The target is the Tol-pal system-associated acyl-CoA thioesterase from Pseudomonadota.

Target sequence: MPAFPEDSVFAHPVRVYYQDTDTGGVVYHASYLNFLERARYEWLRDIGFSVDFLIKEHKTIFLIRSLSIEYFKPAVLDDLLQVTVKVVDMGRSHITLSQQVIRDQVNLVSATIHVVCVSVDNLRPIRIPIPLLQRINP

Starting nanobody (VHH), numbered sequentially along the chain: DVQLQESGGGLVQAGGSLRLSCAASGSIHGFFLTGWWRQAPGKEREFVARITRLGDTKLADSVKGRFTISIDSAENTLALQMNRLKPEDTAVYYCFAIDNYLYWGQGTQVTVSS

Backbone model:
């Protein structure tokens, strides 16, 4: 079910499994990166611009230029998490995303992702495809 | 963390063939885009070939008809078949892969003697 742009933020559910946790039953710091990544892919799919579609139809792929992440509280085995994606800034060839990992409305982890739109042919920055730009809701 | 390792480089006479391979620490199918760039002495890196995970390929004009890029699922490798090699193909060949990040291999030397 797609979120409406004006009053909602995209969220993707993630269940924590054994493989996501370390000794002591808490989620590995690196596992949060995987949760954030899955939510970004599902967000792109939800707005009609899957990674494969962008490559095929626009010769475009996104690269992470930088990522910052802050851990407030741990997630644990069998938690049901909501992983959000929100566009907070964009330019000609870059997008800044804000993401949160939430359990029962408590923010466990926050991240800021700086993404660059690049050509699959020469790996140089290129303009965000106009149709995608029109769909993104800052 | 992703690591890429090239192999198959070496010295070959003009007109000869070489097959380069790039092994990834994870599944090669975990990437949306893989390919090859090369750098000749004193020159900038140049694009050689790329293949998407759906099998769509593109090659540089200078190598079309001579080089073929493919993914070998059984060996979990990216391959570059280089036929009818010319001295101007002499370069260090780098594989690359993209998921959310761009990864480069260490490079393998190809030297084509006349």
């Amino acid at each position: 079910m797609p979120a409406f742009p004006e009053d909602s933020v995209f969220a993707h559910p993630v269940r924590v499994y054994y493989q996501d946790t370390d000794t002591g039953g808490v989620v590995y710091h690196a596992s949060y990166l995987n949760f954030l990544e899955r939510a970004r892919y599902e967000w792109l799919r939800d707005i009609g611009f899957s990674v494969d579609f962008l490559i095929k139809e626009h010769k475009t792929i996104f690269l992470i230029r930088s990522l910052s992440i802050e851990y407030f509280k741990p997630a644990v085995l069998d938690d049901l998490l909501q992983v959000t994606v929100k566009v907070v800034d964009m330019g000609r060839s870059h997008i800044t995303l804000s993401q949160q990992v939430i359990r029962d409305q408590v923010n466990l982890v926050s991240a800021t992702i700086h993404v660059v739109c690049v050509s699959v042919d020469n790996l140089r920055p290129i303009r965000i495809p106009i149709p995608l730009l029109q769909r993104i809701n800052p | 963390d992703v690591q890429l390792q090239e192999s198959g480089g070496g010295l070959v006479q003009a007109g000869g063939s070489l097959r380069l391979s790039c092994a990834a620490s994870g599944s090669i199918h975990g990437f949306f885009l893989t390919g090859w760039w090369r750098q000749a002495p004193g020159k900038e890196r140049e694009f050689v070939a790329r293949i998407t995970r759906l099998g769509d390929t593109k090659l540089a004009d200078s190598v079309k008809g001579r080089f073929t890029i493919s993914i070998d699922s059984a060996e979990n490798t990216l391959a570059l078949q280089m036929n009818r090699l010319k001295p101007e193909d002499t370069a260090v060949y780098y594989c690359f892969a993209i998921d959310n990040y761009l990864y480069w291999g260490q490079g393998t030397q190809v030297t084509v003697s006349s």

All structures and binding outcomes here come from computed models of the complex rather than from measurements.

The first candidate changes binder Arg50 to Lys in CDR2. The arginine forms a salt bridge with target Asp121 and lies near the positive charge of target Lys59. Predicted affinity decreases sharply, and the starting design is retained. Lysine keeps the salt bridge and hydrogen-bonds to the backbone of target Val120, but binder Lys58 stops packing against target Asp121, as does binder Ile98 against target Leu63. Positive charge alone appears insufficient, and arginine's reach or shape may matter.

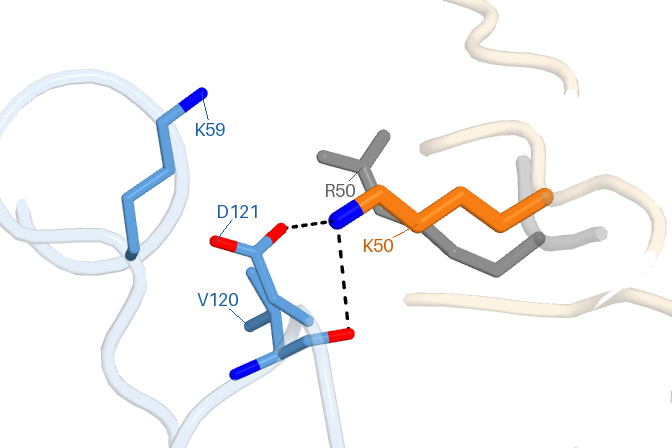
Arg50 to Lys, with the old side chain in gray, the new one in orange, and target Lys59, Val120 and Asp121 in blue. Each close-up shows one of several predicted models, with close polar atoms joined by dashes; the text goes by what most predictions agree on, which may be fewer bonds.

In CDR1, Leu33 to Asp replaces a side chain resting against Val120 in a target loop. Predicted binding is much weaker. The model cannot place this candidate reliably, so its contacts are unknown. A plausible cause is the cost of burying a carboxylate against a nonpolar surface.

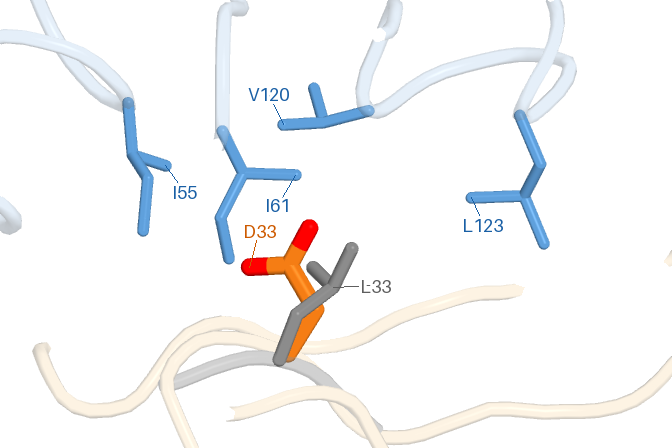
Leu33 to Asp, overlaid on the earlier design's pose, with target Ile55, Ile61, Val120 and Leu123.

The neighboring edit, Phe32 to Asp, removes a ring that contacts the target's helical residues Tyr41, Val51 and Ile55. Predicted affinity decreases. Aspartate only grazes these residues and target Ile61. Binder Leu33 and Arg50 gain contacts, but binder Trp37 loses target Asn122 and binder Asn100 loses its hydrogen bond to target Glu37. A short, charged side chain probably covers this hydrophobic patch poorly.

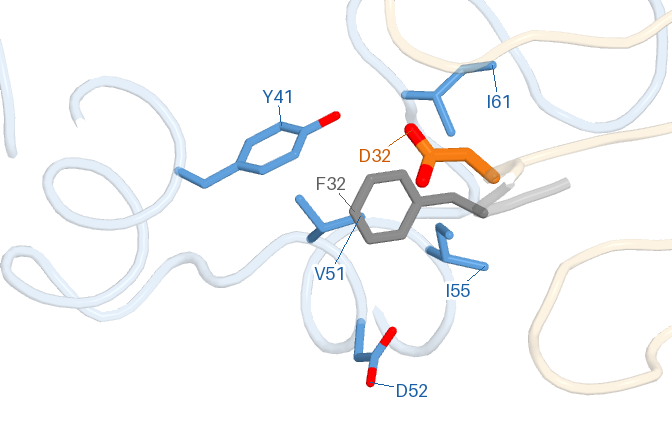
Phe32 to Asp, with target Tyr41, Val51, Ile55 and Ile61.

Leu54 to Gly deletes a CDR2 side chain that lies against target Asp52. Predicted binding is essentially unchanged, and the edit is not kept. Glycine makes no consistent target contact, which suggests that leucine's contact with this charged residue contributes little.

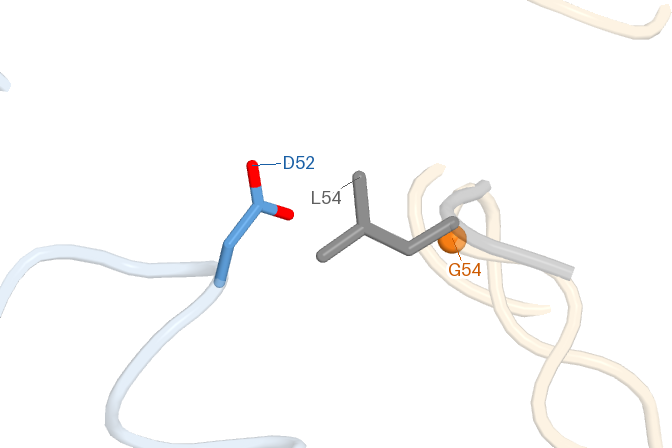
Leu54 to Gly, beside target Asp52.

Binder Arg53, also in CDR2, forms a salt bridge with the same target Asp52. With Arg53 to Val, predicted affinity decreases greatly. No dependable binding arrangement emerges. Valine is short and neutral, so loss of the charge pair is a likely explanation.

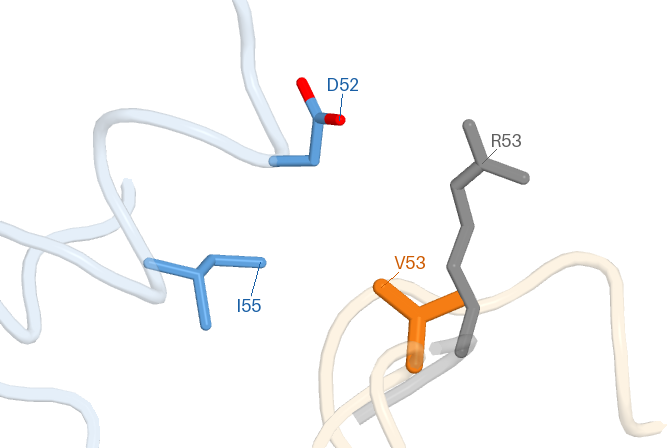
Arg53 to Val, with target Asp52 and Ile55.

Thr52 to Val swaps a hydroxyl for a methyl group where CDR2 meets target Ile55. Predicted affinity stays about level, and threonine is retained. Valine maintains the contact, while binder Phe32 gains one with target Ile61. The two side chains have similar shapes, and the hydroxyl seems dispensable.

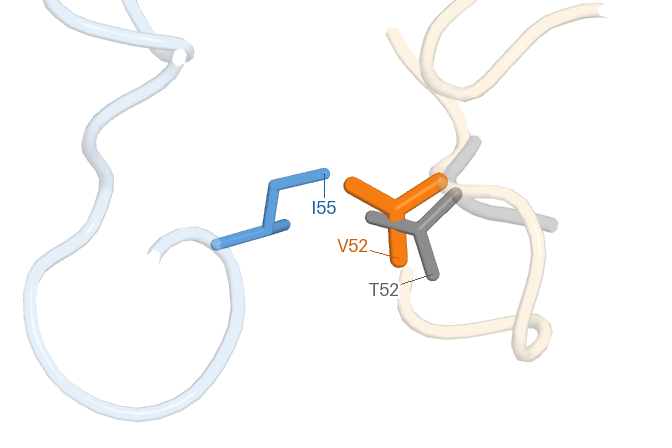
Thr52 to Val, beside target Ile55.

Thr52 to Ile places a larger branched residue at that same contact with target Ile55. This candidate has weaker predicted binding than the best design so far. Isoleucine still touches Ile55, but binder Leu54 loses target Asp52. Since removing the Leu54 side chain has little effect, that loss may be a sign of the extra bulk displacing the loop.

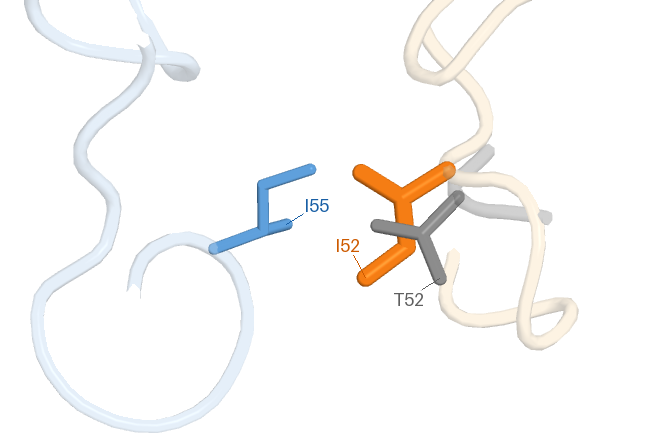
Thr52 to Ile, beside target Ile55.

In CDR3, Ile98 to Leu moves the branch point of a side chain that sits against Ile61 and Leu63 on a target strand. The result is a large decrease in predicted affinity. The candidate's placement is uncertain, so contacts cannot explain it. Because size and hydrophobicity are conserved, leucine's shape may fit poorly here.

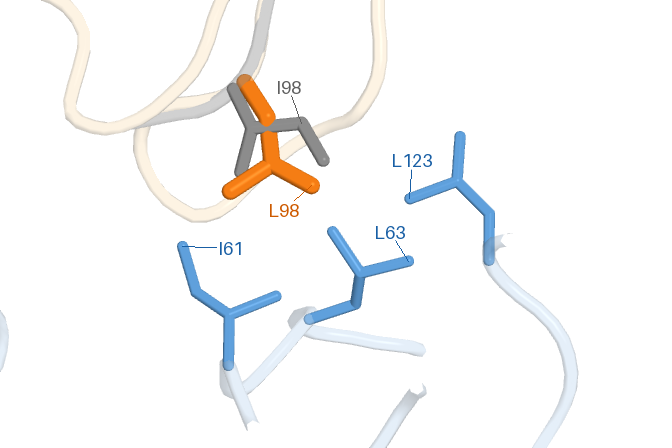
Ile98 to Leu, with target Ile61, Leu63 and Leu123.

Phe32 to Ile substitutes an aliphatic side chain for the CDR1 ring that touches target Tyr41, Val51 and Ile55. There is no appreciable change in predicted binding, and phenylalanine stays. Isoleucine contacts target Val51 and Ile61, and binder Ile98 gains target Leu123. Taken with the aspartate result, this suggests that position 32 needs hydrophobic bulk but not necessarily a ring.

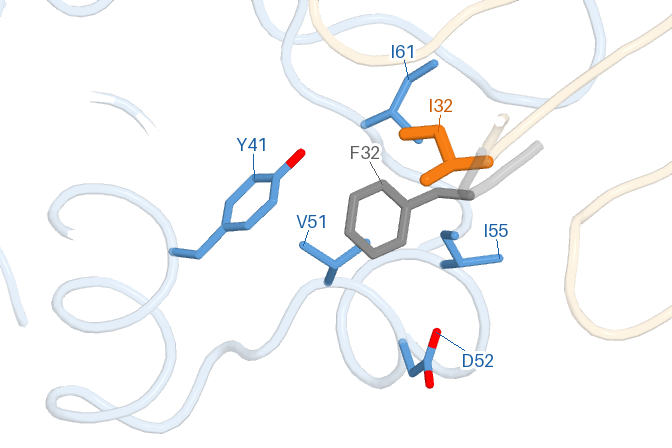
Phe32 to Ile, with target Tyr41, Val51, Ile55 and Ile61.

Asn100 to Leu alters a CDR3 residue that hydrogen-bonds to target Glu37, Arg40 and Tyr41, packs against Glu37 and Ile64, and shares a backbone hydrogen bond with Ile64. Predicted binding is weaker. Leucine preserves the backbone bond and contacts target Tyr41 and Phe62, but its side chain cannot hydrogen-bond. The backbone of binder Asp99 gains a bond to Tyr41, while binder Lys58 loses its salt bridge to target Asp121 and binder Leu102 loses target Leu123. The new contacts apparently do not make up for these losses.

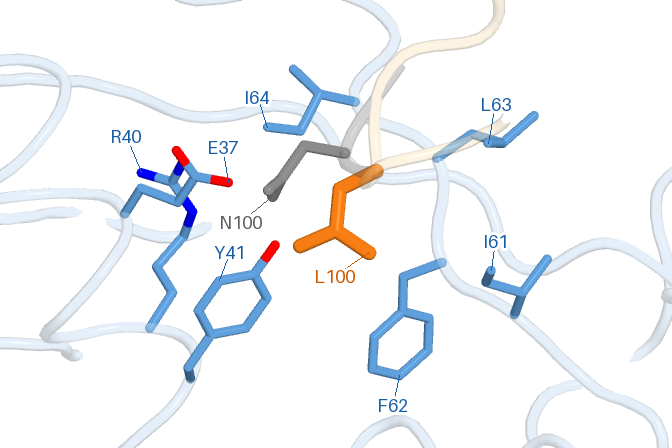
Asn100 to Leu, with target Glu37, Arg40, Tyr41, Phe62 and Ile64.

Arg50 to Gln removes the CDR2 charge that both pairs with target Asp121 and sits near target Lys59. Predicted affinity decreases steeply, and the model finds no reliable pose. Any relief from repulsion by Lys59 is probably outweighed by losing arginine's fit and its salt bridge.

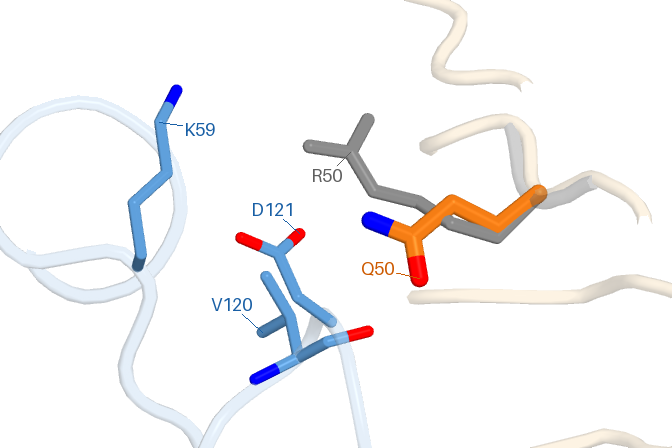
Arg50 to Gln, overlaid on the earlier design's pose, with target Lys59, Val120 and Asp121.

The next candidate carries Tyr101 to Pro, at a CDR3 position that leans on target Ile64. Its predicted binding is far weaker, and its placement is unresolved. Proline removes the aromatic surface and restricts the backbone, which could disturb the adjacent backbone bond between binder Asn100 and target Ile64.

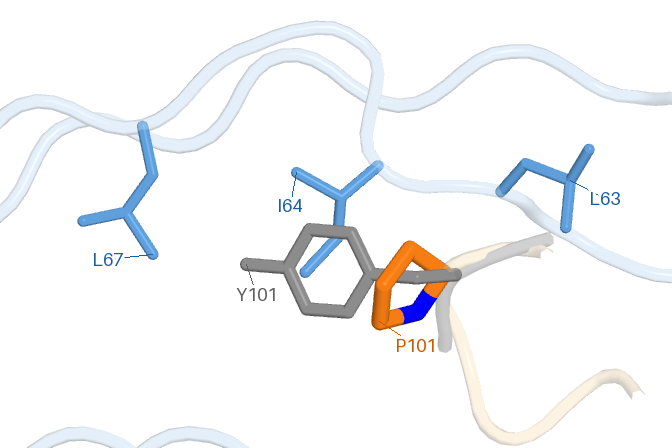
Tyr101 to Pro, with target Leu63, Ile64 and Leu67.

Leu33 to Tyr introduces an aromatic ring at the CDR1 contact with target Val120. Predicted affinity decreases greatly, leaving the starting sequence as the best design so far. No trustworthy contacts are available. Tyrosine may be too large or too polar, and together with aspartate it points to a site suited to a medium-sized nonpolar residue.

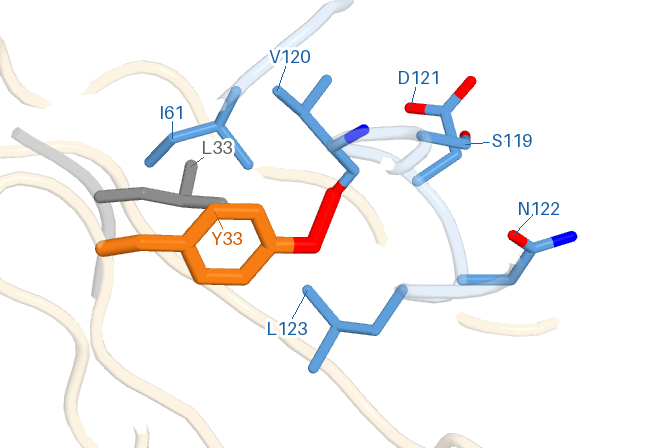
Leu33 to Tyr, with target Ile61 and Ser119 through Leu123.

Ile98 to Ser puts a small polar residue at the CDR3 contact with target Ile61 and Leu63. Predicted affinity increases, and this candidate becomes the best design so far. Serine only brushes those two residues, but binder Phe32 gains target Ile61, and binder Arg50 packs against target Val120 and hydrogen-bonds to its backbone. Less bulk may let the surrounding interface settle, although similar gains occur in candidates that do not improve.

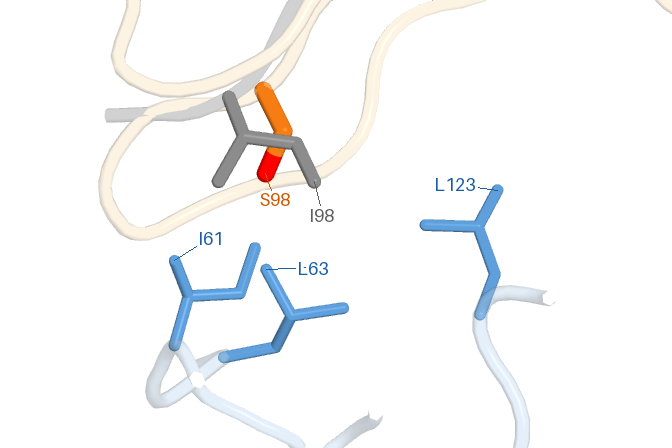
Ile98 to Ser, with target Ile61, Leu63 and Leu123.

With Ser98 in place, Arg53 to Leu replaces a CDR2 residue that now touches target Ile55 as well as pairing with target Asp52. Predicted binding is much weaker, so arginine remains. The modeled complex is too uncertain to assign contacts. As with valine, a hydrophobic side chain seems unable to substitute for the salt bridge.

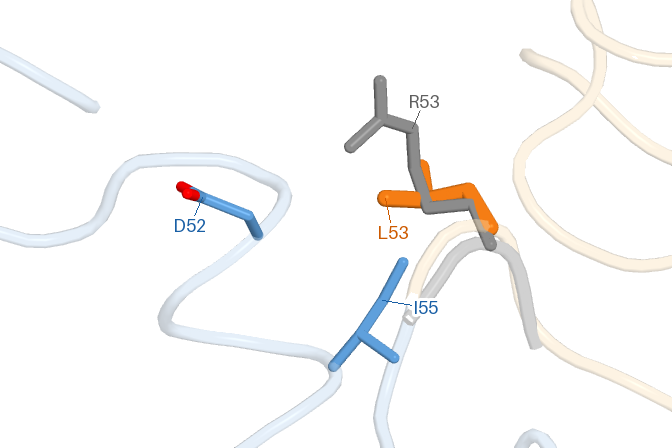
Arg53 to Leu, with target Asp52 and Ile55.

Ser98 to Ala removes the hydroxyl from a CDR3 residue in marginal contact with target Ile61 and Leu63. Predicted binding is stronger than for the best design so far, and the edit is kept. Alanine touches the same residues just as lightly, so contacts do not explain the gain. It may preserve the benefit of small size while avoiding a polar group beside a hydrophobic surface.

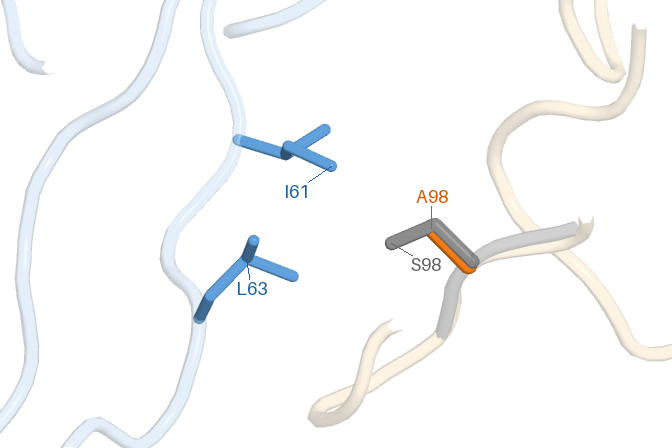
Ser98 to Ala, with target Ile61 and Leu63.

The best design overall differs from the start only by Ile98 to Ala. Its predicted binding is far stronger than that of the starting design, and its interface is modeled with confidence.

Final sequence: DVQLQESGGGLVQAGGSLRLSCAASGSIHGFFLTGWWRQAPGKEREFVARITRLGDTKLADSVKGRFTISIDSAENTLALQMNRLKPEDTAVYYCFAADNYLYWGQGTQVTVSS

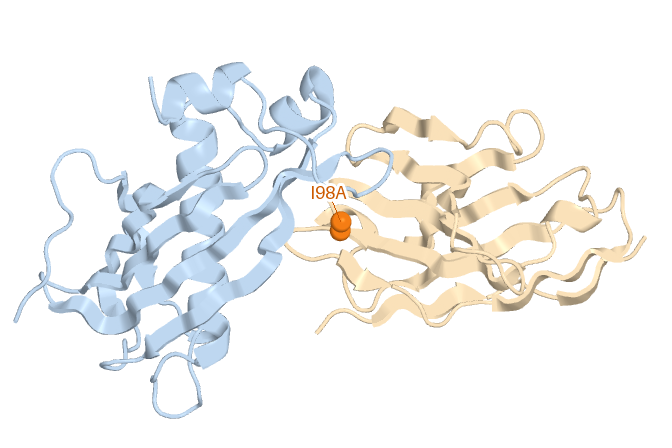
The final complex, with the target in pale blue, the binder in pale orange and the side chain from Ile98 to Ala as orange spheres.

Against this target, the predictions favor hydrophobic packing combined with specific polar contacts. In CDR2, they favor Arg50 opposite target Asp121 and Arg53 opposite target Asp52. In CDR1, they favor Phe or Ile at position 32 near target Val51 and Ile61, and Leu33 against target Val120. In CDR3, they favor a small residue at 98, preferably alanine, with Asn100 hydrogen-bonding to target Glu37 and Tyr41, and Tyr101 resting on target Ile64. Binder Trp37, Phe96, Leu102 and Trp104 surround target Leu123 in the final model, although no edit tests them.

Binder position 54 tolerates glycine, and position 52 accepts valine but fares worse with isoleucine. The predictions disfavor aspartate at 32 or 33, tyrosine at 33, leucine at 98 or 100, proline at 101, and every tested replacement of Arg50 or Arg53, including lysine at 50.